Q: What is the target?

A: A transposon-transfer assisting family protein from an unclassified Blautia, or possibly one domain of it. An 81-residue minibinder sits against a site made of helices and loops. All structures and outcomes here are computed, not measured.

Q: The target sequence is: MKLTVEEMILMKSFDHSKRSTAVASIAAEVTSMTDPELKKMCMDLKEKIAAMPDSEFTAIDFTVYDEDLVNAG

The starting binder is: SKIVKIAKRLLRYIPGVKRFPGHLFKAIYEFLKSAVESGKLTKEELKEIIESFKKEIDNFPDNLKGSVKRFIKKLEKILEQ

In silico complex, binder last:
Amino acid sequence: MKLTVEEMILMKSFDHSKRSTAVASIAAEVTSMTDPELKKMCMDLKEKIAAMPDSEFTAIDFTVYDEDLVNAG
Amino acid sequence: SKIVKIAKRLLRYIPGVKRFPGHLFKAIYEFLKSAVESGKLTKEELKEIIESFKKEIDNFPDNLKGSVKRFIKKLEKILEQ
Repeated sequence: MKLTVEEMILMKSFDHSKRSTAVASIAAEVTSMTDPELKKMCMDLKEKIAAMPDSEFTAIDFTVYDEDLVNAG
Repeated sequence: SKIVKIAKRLLRYIPGVKRFPGHLFKAIYEFLKSAVESGKLTKEELKEIIESFKKEIDNFPDNLKGSVKRFIKKLEKILEQ
């Protein structure tokens, strides 16, 4: 399961040391969010993270999301 | 262009983040700095992003306007390097 660039950047703003901690941190912030677009994006992100194995989460390198941008030029 | 669209969208989300808006400011800064350093974002494109952010300052809650201004100044320093 792949994260979008926006999802990668949002994850860097949460505690992403472990999958369980990331899910909890997103859930805590979502309860106070007032922006419906951001809230939906963060809820969708939480579901993606909760659905993946810990090994898949640990393999994500949040410092290389620039490589997910298509280098077409 | 894709990076420009992403940056503009994420900035507009800052007022919706109640607990840690500073963390999102930092994440956006690191994203843009990395994009310039890797050559995926030109300095001209970064200038466009900065001007767009300046136009958004008045739309921010008063308690965040100082933070947005400081964030913009950090981005402007990237142009100087």

How do they meet?

A: Two binder helices and their connecting loop cover nonpolar target residues, including Val5, Ile9, Phe14, Leu38 and Tyr65, and form salt bridges to target Glu6, Lys12 and Glu29.

Q: What does mutating the binder's serine 38 to arginine do?

A: Ser38, in the second helix, has no stable target contact. Predicted affinity is essentially unchanged. The arginine pairs with target Glu67, but binder Phe20 loses its packing, perhaps cancelling the gain. The mutation is not kept.

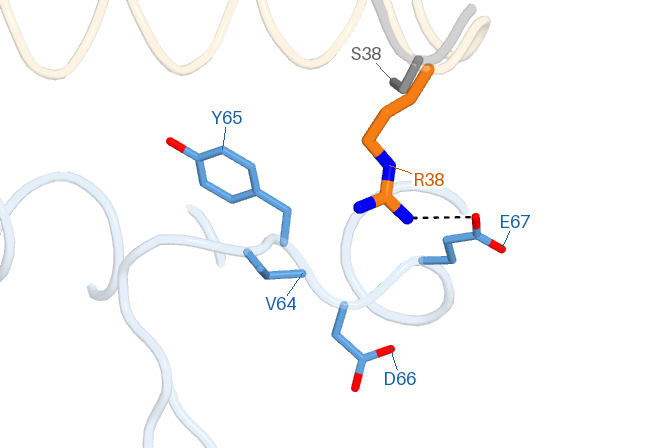
Serine 38 to arginine near target Tyr65 and Glu67, with the old side chain gray, the new one orange and target residues blue. Throughout, dashed lines are the polar contacts of just the one model drawn; the text follows the consensus of the predictions, so the two can differ.

Q: What about arginine 9 to lysine, arginine 19 to tyrosine and alanine 27 to arginine?

A: The arginines pair with target Glu6 and Glu29 respectively, while Ala27 grazes target Ile9, Lys12 and Ser13. Predicted affinity decreases sharply, and no reliable pose emerges. Disrupted salt bridges or crowding at position 27 could be responsible.

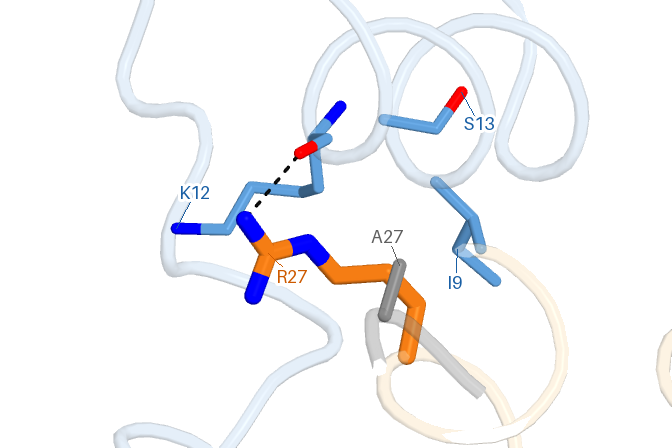
Alanine 27 to arginine beside target Ile9, Lys12 and Ser13.

Q: And leucine 10 to lysine, alanine 27 to lysine and phenylalanine 31 to tyrosine?

A: Binder Leu10 and Phe31 both rest on target Ile9, and Phe31 also meets target Val5 and Tyr65. This mutant is a far poorer predicted binder, with uncertain placement. That nonpolar patch probably tolerates added charge badly.

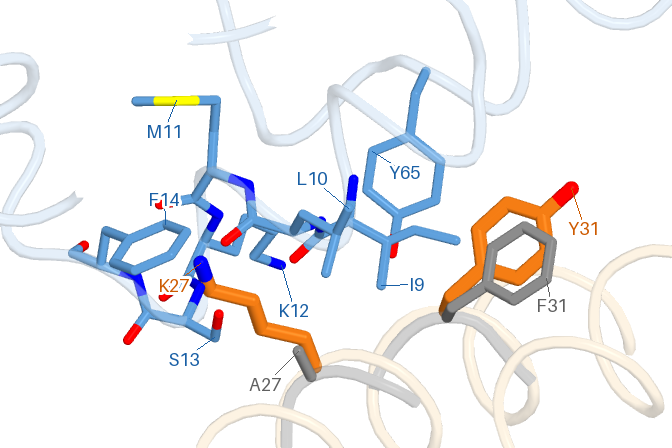
Phenylalanine 31 to tyrosine and alanine 27 to lysine, overlaid on the earlier pose near target Ile9 and Tyr65.

Q: How about valine 17 to methionine with arginine 19 to threonine?

A: Val17 brushes target Glu29 and Leu38; Arg19, in the binder's loop, pairs with that glutamate. Predicted affinity stays about level, so neither mutation is kept. Methionine reaches target Phe14 and threonine hydrogen-bonds to Glu29, but lost packing by binder Phe20 may offset this.

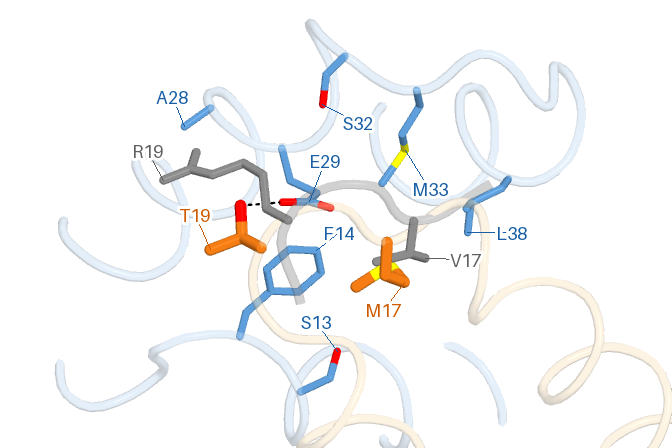
Valine 17 to methionine and arginine 19 to threonine near target Phe14 and Glu29.

Q: What about arginine 19 to methionine with phenylalanine 20 to isoleucine?

A: Both original residues touch target Glu29, and Phe20 also covers target Ser13 and Phe14. Predicted affinity is lower. Methionine takes over that surface, but isoleucine makes no lasting contact. Losing the salt bridge and binder His23's hydrogen bond may contribute.

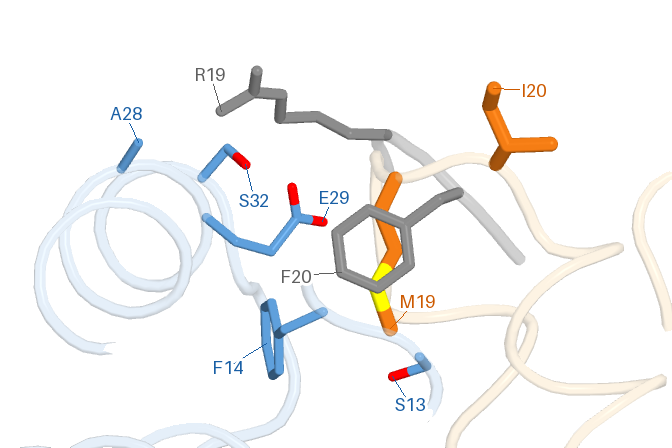
Arginine 19 to methionine and phenylalanine 20 to isoleucine near target Ser13, Phe14 and Glu29.

Q: And leucine 24 to glutamate with lysine 26 to glutamine?

A: Leu24 lies against target Ser13, while Lys26 has no consistent partner. Predicted affinity is much lower, with no dependable pose. Placing a carboxylate where leucine packed may carry a high desolvation cost.

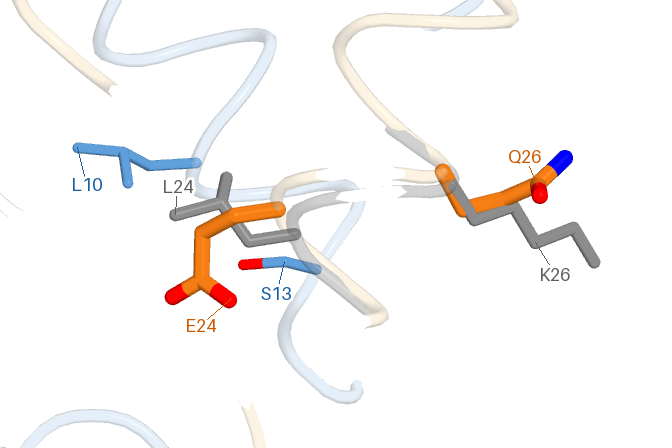
Leucine 24 to glutamate and lysine 26 to glutamine, overlaid on the earlier pose near target Leu10 and Ser13.

Q: What follows from arginine 9 to serine, arginine 12 to leucine and glutamate 30 to isoleucine?

A: Binder Arg9 and Glu30 pair with target Glu6 and Lys12, and Arg12 just reaches target Asp35. There is a large decrease in predicted affinity. The pose is unresolved, plausibly because complementary charges disappear from both helices.

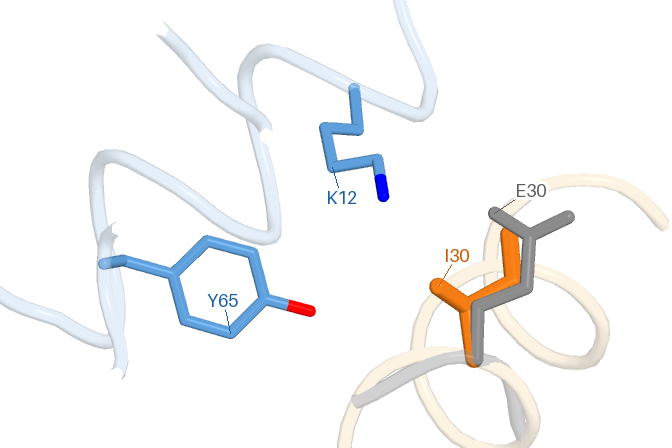
Glutamate 30 to isoleucine, overlaid on the earlier pose near target Lys12 and Tyr65.

Q: What about isoleucine 6 to phenylalanine, leucine 24 to isoleucine and alanine 27 to valine?

A: Ile6 sits on target Val5 and Glu6; the other two lie by target Ser13. The mutant is a much poorer predicted binder and has no clear pose. All three remain nonpolar, suggesting a problem of shape or of beta-branched residues in a helix.

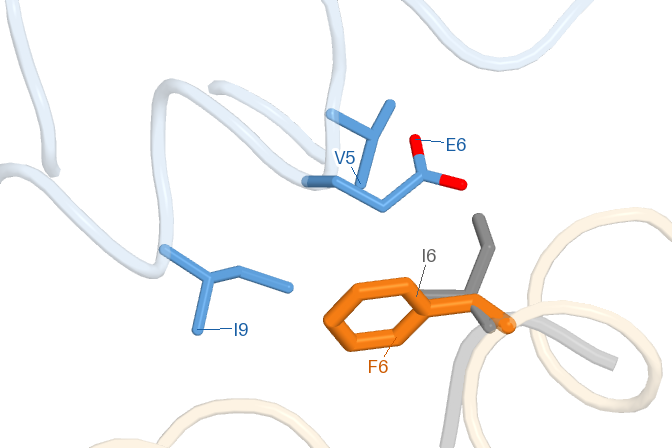
Isoleucine 6 to phenylalanine, overlaid on the earlier pose near target Val5, Glu6 and Ile9.

Q: And isoleucine 3 to leucine, leucine 10 to tyrosine and arginine 19 to asparagine?

A: Binder Ile3 makes no regular contact, Leu10 meets target Ile9, and Arg19 holds target Glu29. Predicted affinity decreases greatly. Without a trustworthy pose, extra bulk at 10 and lost charge at 19 are only candidate causes.

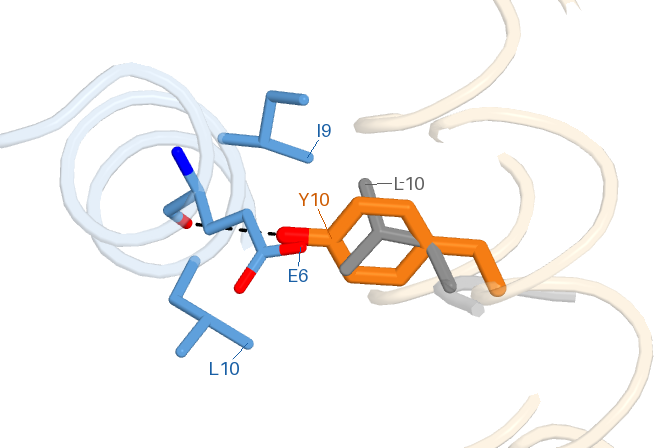
Leucine 10 to tyrosine beside target Glu6, Ile9 and Leu10.

Q: How about arginine 12 to tyrosine, glycine 16 to arginine and phenylalanine 31 to isoleucine?

A: Arg12 and Gly16 skim the target loop from Met33 to Asp35; Phe31 covers target Val5, Ile9 and Tyr65. Predicted affinity is far lower, and placement is uncertain. Arginine may crowd the loop, or isoleucine may underfill the ring's space.

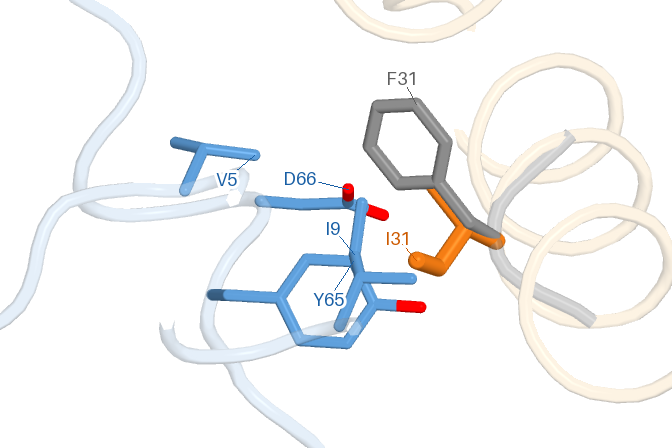
Phenylalanine 31 to isoleucine, overlaid on the earlier pose near target Val5, Ile9 and Tyr65.

Q: What about tyrosine 13 to phenylalanine with histidine 23 to lysine?

A: Tyr13, in the first helix, rests on target Leu38 and Met41; His23 hydrogen-bonds to the backbone of target Ser13. Predicted affinity increases over the starting binder, making this the best design so far. Phenylalanine adds contact with target Asp35 and Glu37, which gain salt bridges from binder Arg12 and Arg9. Lysine touches Ser13 without the hydrogen bond. Removing the hydroxyl may let the first helix settle closer, though neither mutation is tested alone.

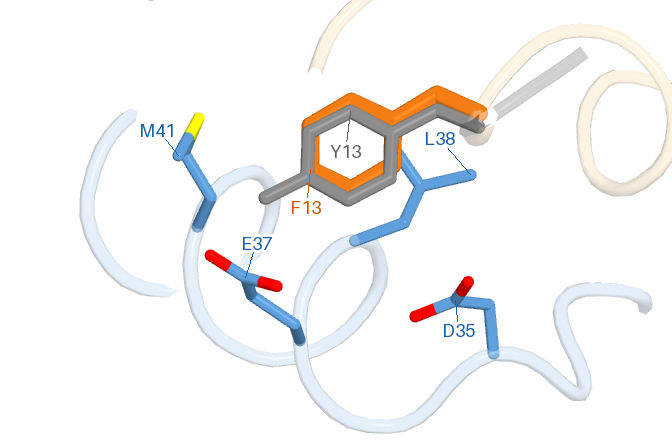
Tyrosine 13 to phenylalanine among target Asp35, Glu37, Leu38 and Met41.

Q: On that design, what do lysine 2 to tryptophan, glycine 16 to serine and alanine 35 to methionine do?

A: Lys2 touches target Ala72, Gly16 grazes target Glu29, Met33 and Leu38, and Ala35 has no stable contact. The mutant is a better predicted binder, and all three carry forward. Tryptophan lies against target Val5, Glu67 and Val70, serine hydrogen-bonds to the backbone of target Thr34 and Asp35, and methionine reaches target Tyr65. The broader interface probably helps, but the credit cannot be divided.

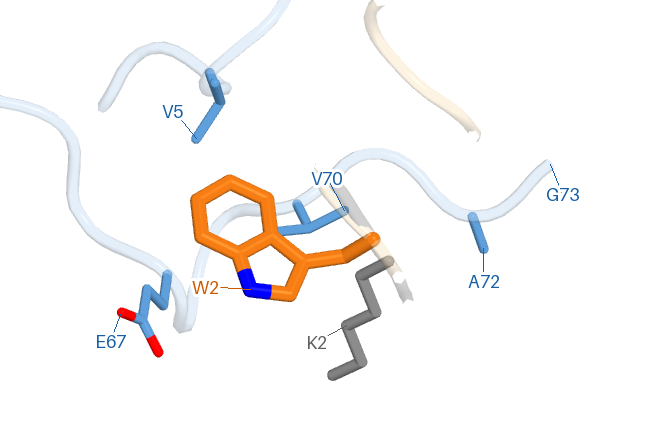
Lysine 2 to tryptophan near target Val5, Glu67 and Val70.

Q: And arginine 12 to glutamine with phenylalanine 13 to leucine?

A: Arg12 now pairs with target Asp35 and Glu37; Phe13 contacts both, plus target Leu38 and Met41. Predicted affinity decreases steeply, leaving no convincing pose. This patch may need the positive charge, the full ring or both.

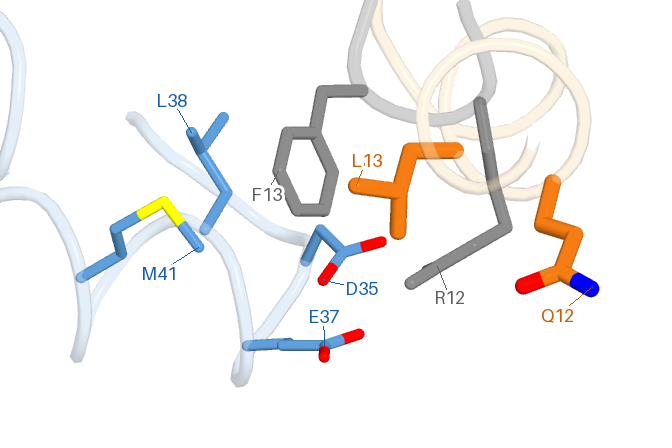
Phenylalanine 13 to leucine and arginine 12 to glutamine, overlaid on the earlier pose near target Asp35, Glu37 and Leu38.

Q: What about leucine 10 to tyrosine, lysine 18 to glutamate and phenylalanine 20 to methionine?

A: Binder Leu10 meets target Ile9 and Leu10. The backbone of Lys18 bonds to target Glu29, which Phe20 now only brushes. Predicted affinity is lower. Tyrosine and methionine gain contacts, but position 18 and binder Ser16 lose their backbone-involving hydrogen bonds. The larger ring may shift the helix, or Glu29 may repel the new glutamate.

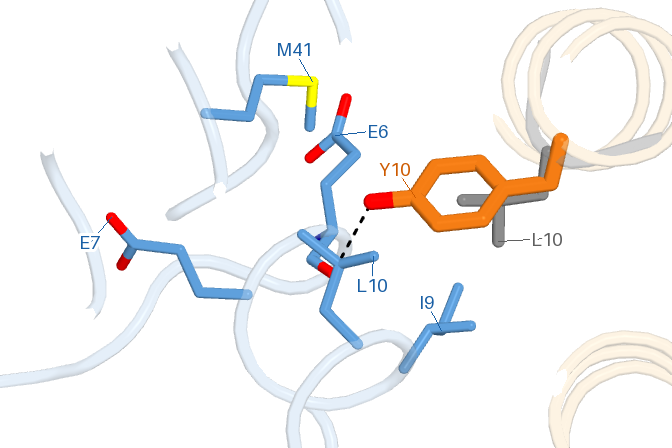
Leucine 10 to tyrosine among target Glu6, Ile9, Leu10 and Met41.

Q: How about arginine 9 to tyrosine, arginine 12 to lysine and phenylalanine 13 to tyrosine?

A: Between them, the arginines engage target Glu6, Asp35 and Glu37, while Phe13 covers target Leu38 and Met41. This is a far poorer predicted binder, with no settled pose. Disrupted salt bridges are a likely cause, and the restored hydroxyl may add to it.

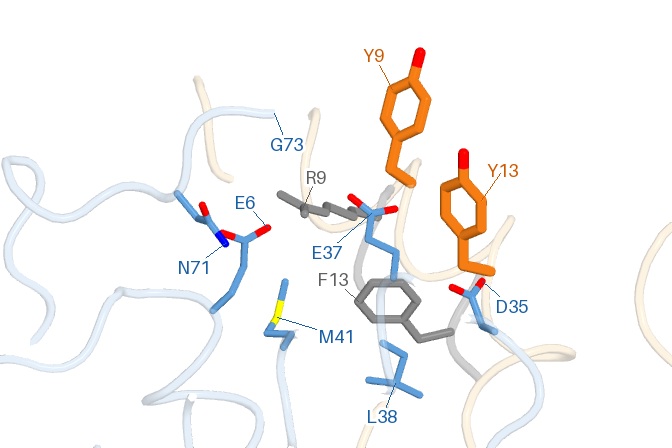
Arginine 9 to tyrosine and phenylalanine 13 to tyrosine, overlaid on the earlier pose near target Glu6, Glu37 and Leu38.

Q: And valine 17 to methionine alone?

A: Val17 scarcely reaches target Glu29 and Leu38. Predicted affinity is higher, and this becomes the best design so far. Methionine meets target Phe14, and binder Leu24 gains contact with target Leu10. The longer chain probably fills a nonpolar gap. Earlier, the accompanying threonine 19 or the different background may have masked the benefit.

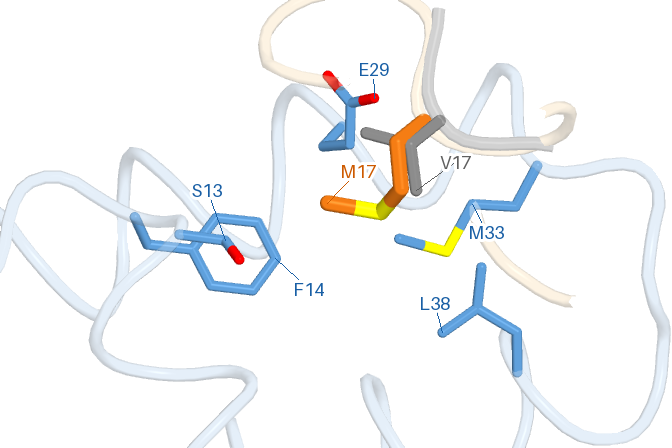
Valine 17 to methionine near target Phe14, Met33 and Leu38.

Q: What about phenylalanine 20 to leucine, proline 21 to alanine and glutamate 30 to aspartate?

A: Phe20 lightly touches target Ser13 and Glu29, Pro21 has no regular partner, and Glu30 pairs with target Lys12. Predicted affinity increases, so all three are kept. Leucine fits against target Phe14 and Glu29, aspartate retains the salt bridge, and binder Ala27 settles onto target Ile9. A better-seated second helix may outweigh the binder loop's lost backbone bonds to Glu29, though no single mutation is isolated.

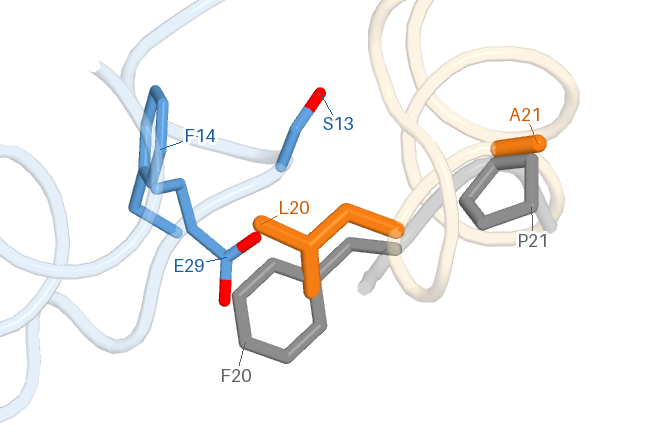
Phenylalanine 20 to leucine and proline 21 to alanine near target Ser13, Phe14 and Glu29.

Q: And lysine 5 to arginine with serine 34 to threonine?

A: Lys5 makes no lasting contact, and Ser34 skims target Tyr65. Predicted affinity hardly moves, and neither is kept. Threonine packs against Tyr65 and arginine grazes target Val70 and Gly73, contacts perhaps too peripheral to matter.

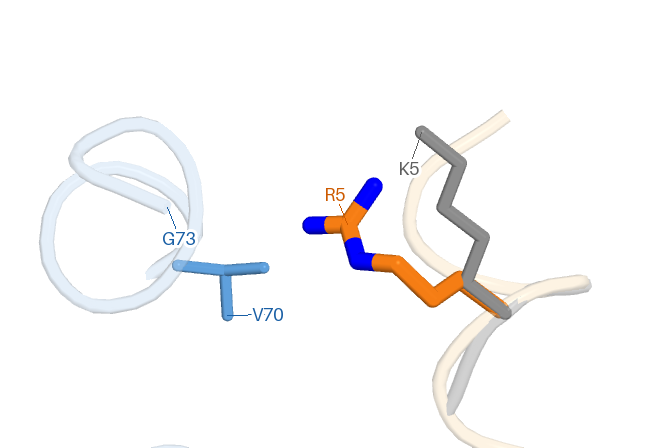
Lysine 5 to arginine near target Val70 and Gly73.

Q: What does phenylalanine 31 to asparagine do?

A: The ring spans target Val5, Ile9 and Tyr65. Predicted affinity decreases. Asparagine still touches Ile9 and hydrogen-bonds to Tyr65, but it and binder Trp2 and Ile6 all lose contact with Val5. The ring seems to organize a nonpolar cluster that a hydrogen bond cannot replace.

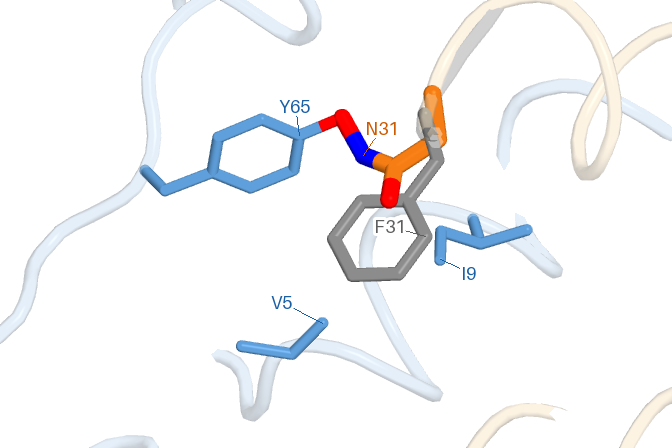
Phenylalanine 31 to asparagine beside target Val5, Ile9 and Tyr65.

Q: Which design is best overall?

A: The one combining Trp2, Phe13, Ser16, Met17, Leu20, Ala21, Lys23, Asp30 and Met35. Its predicted affinity is far higher than the starting binder's, and its interface is modelled with confidence.

Its sequence is: SWIVKIAKRLLRFIPSMKRLAGKLFKAIYDFLKSMVESGKLTKEELKEIIESFKKEIDNFPDNLKGSVKRFIKKLEKILEQ

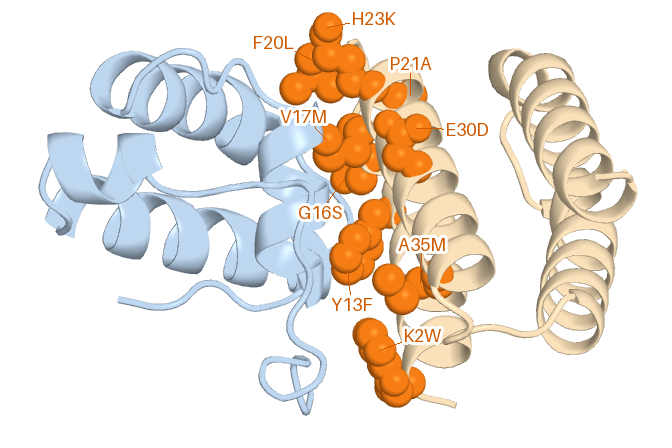
The final complex, with the target pale blue, the binder pale orange and side chains that differ from the start as orange spheres.

Q: What does this target want from a binder?

A: The predictions favor a closely fitted nonpolar core. Binder Trp2, Ile6, Leu10, Phe31 and Met35 cover the region around target Val5, Ile9 and Tyr65. Binder Phe13 and Met17 end up on target Leu38, with Leu20 on target Phe14. Single mutations support methionine at 17 and phenylalanine at 31; the other preferences rest on combined mutations and modelled contacts.

Around that core, they favor complementary polar groups: arginines at 9, 12 and 19 facing target Glu6, Asp35, Glu37 and Glu29, an acid at 30 facing target Lys12, and a small hydrogen-bonding residue at 16. They disfavor mutants that strip those charges, put charge at 10 or 24, or enlarge 6, 10 or 27. Extra contacts are not enough when existing ones are lost in exchange.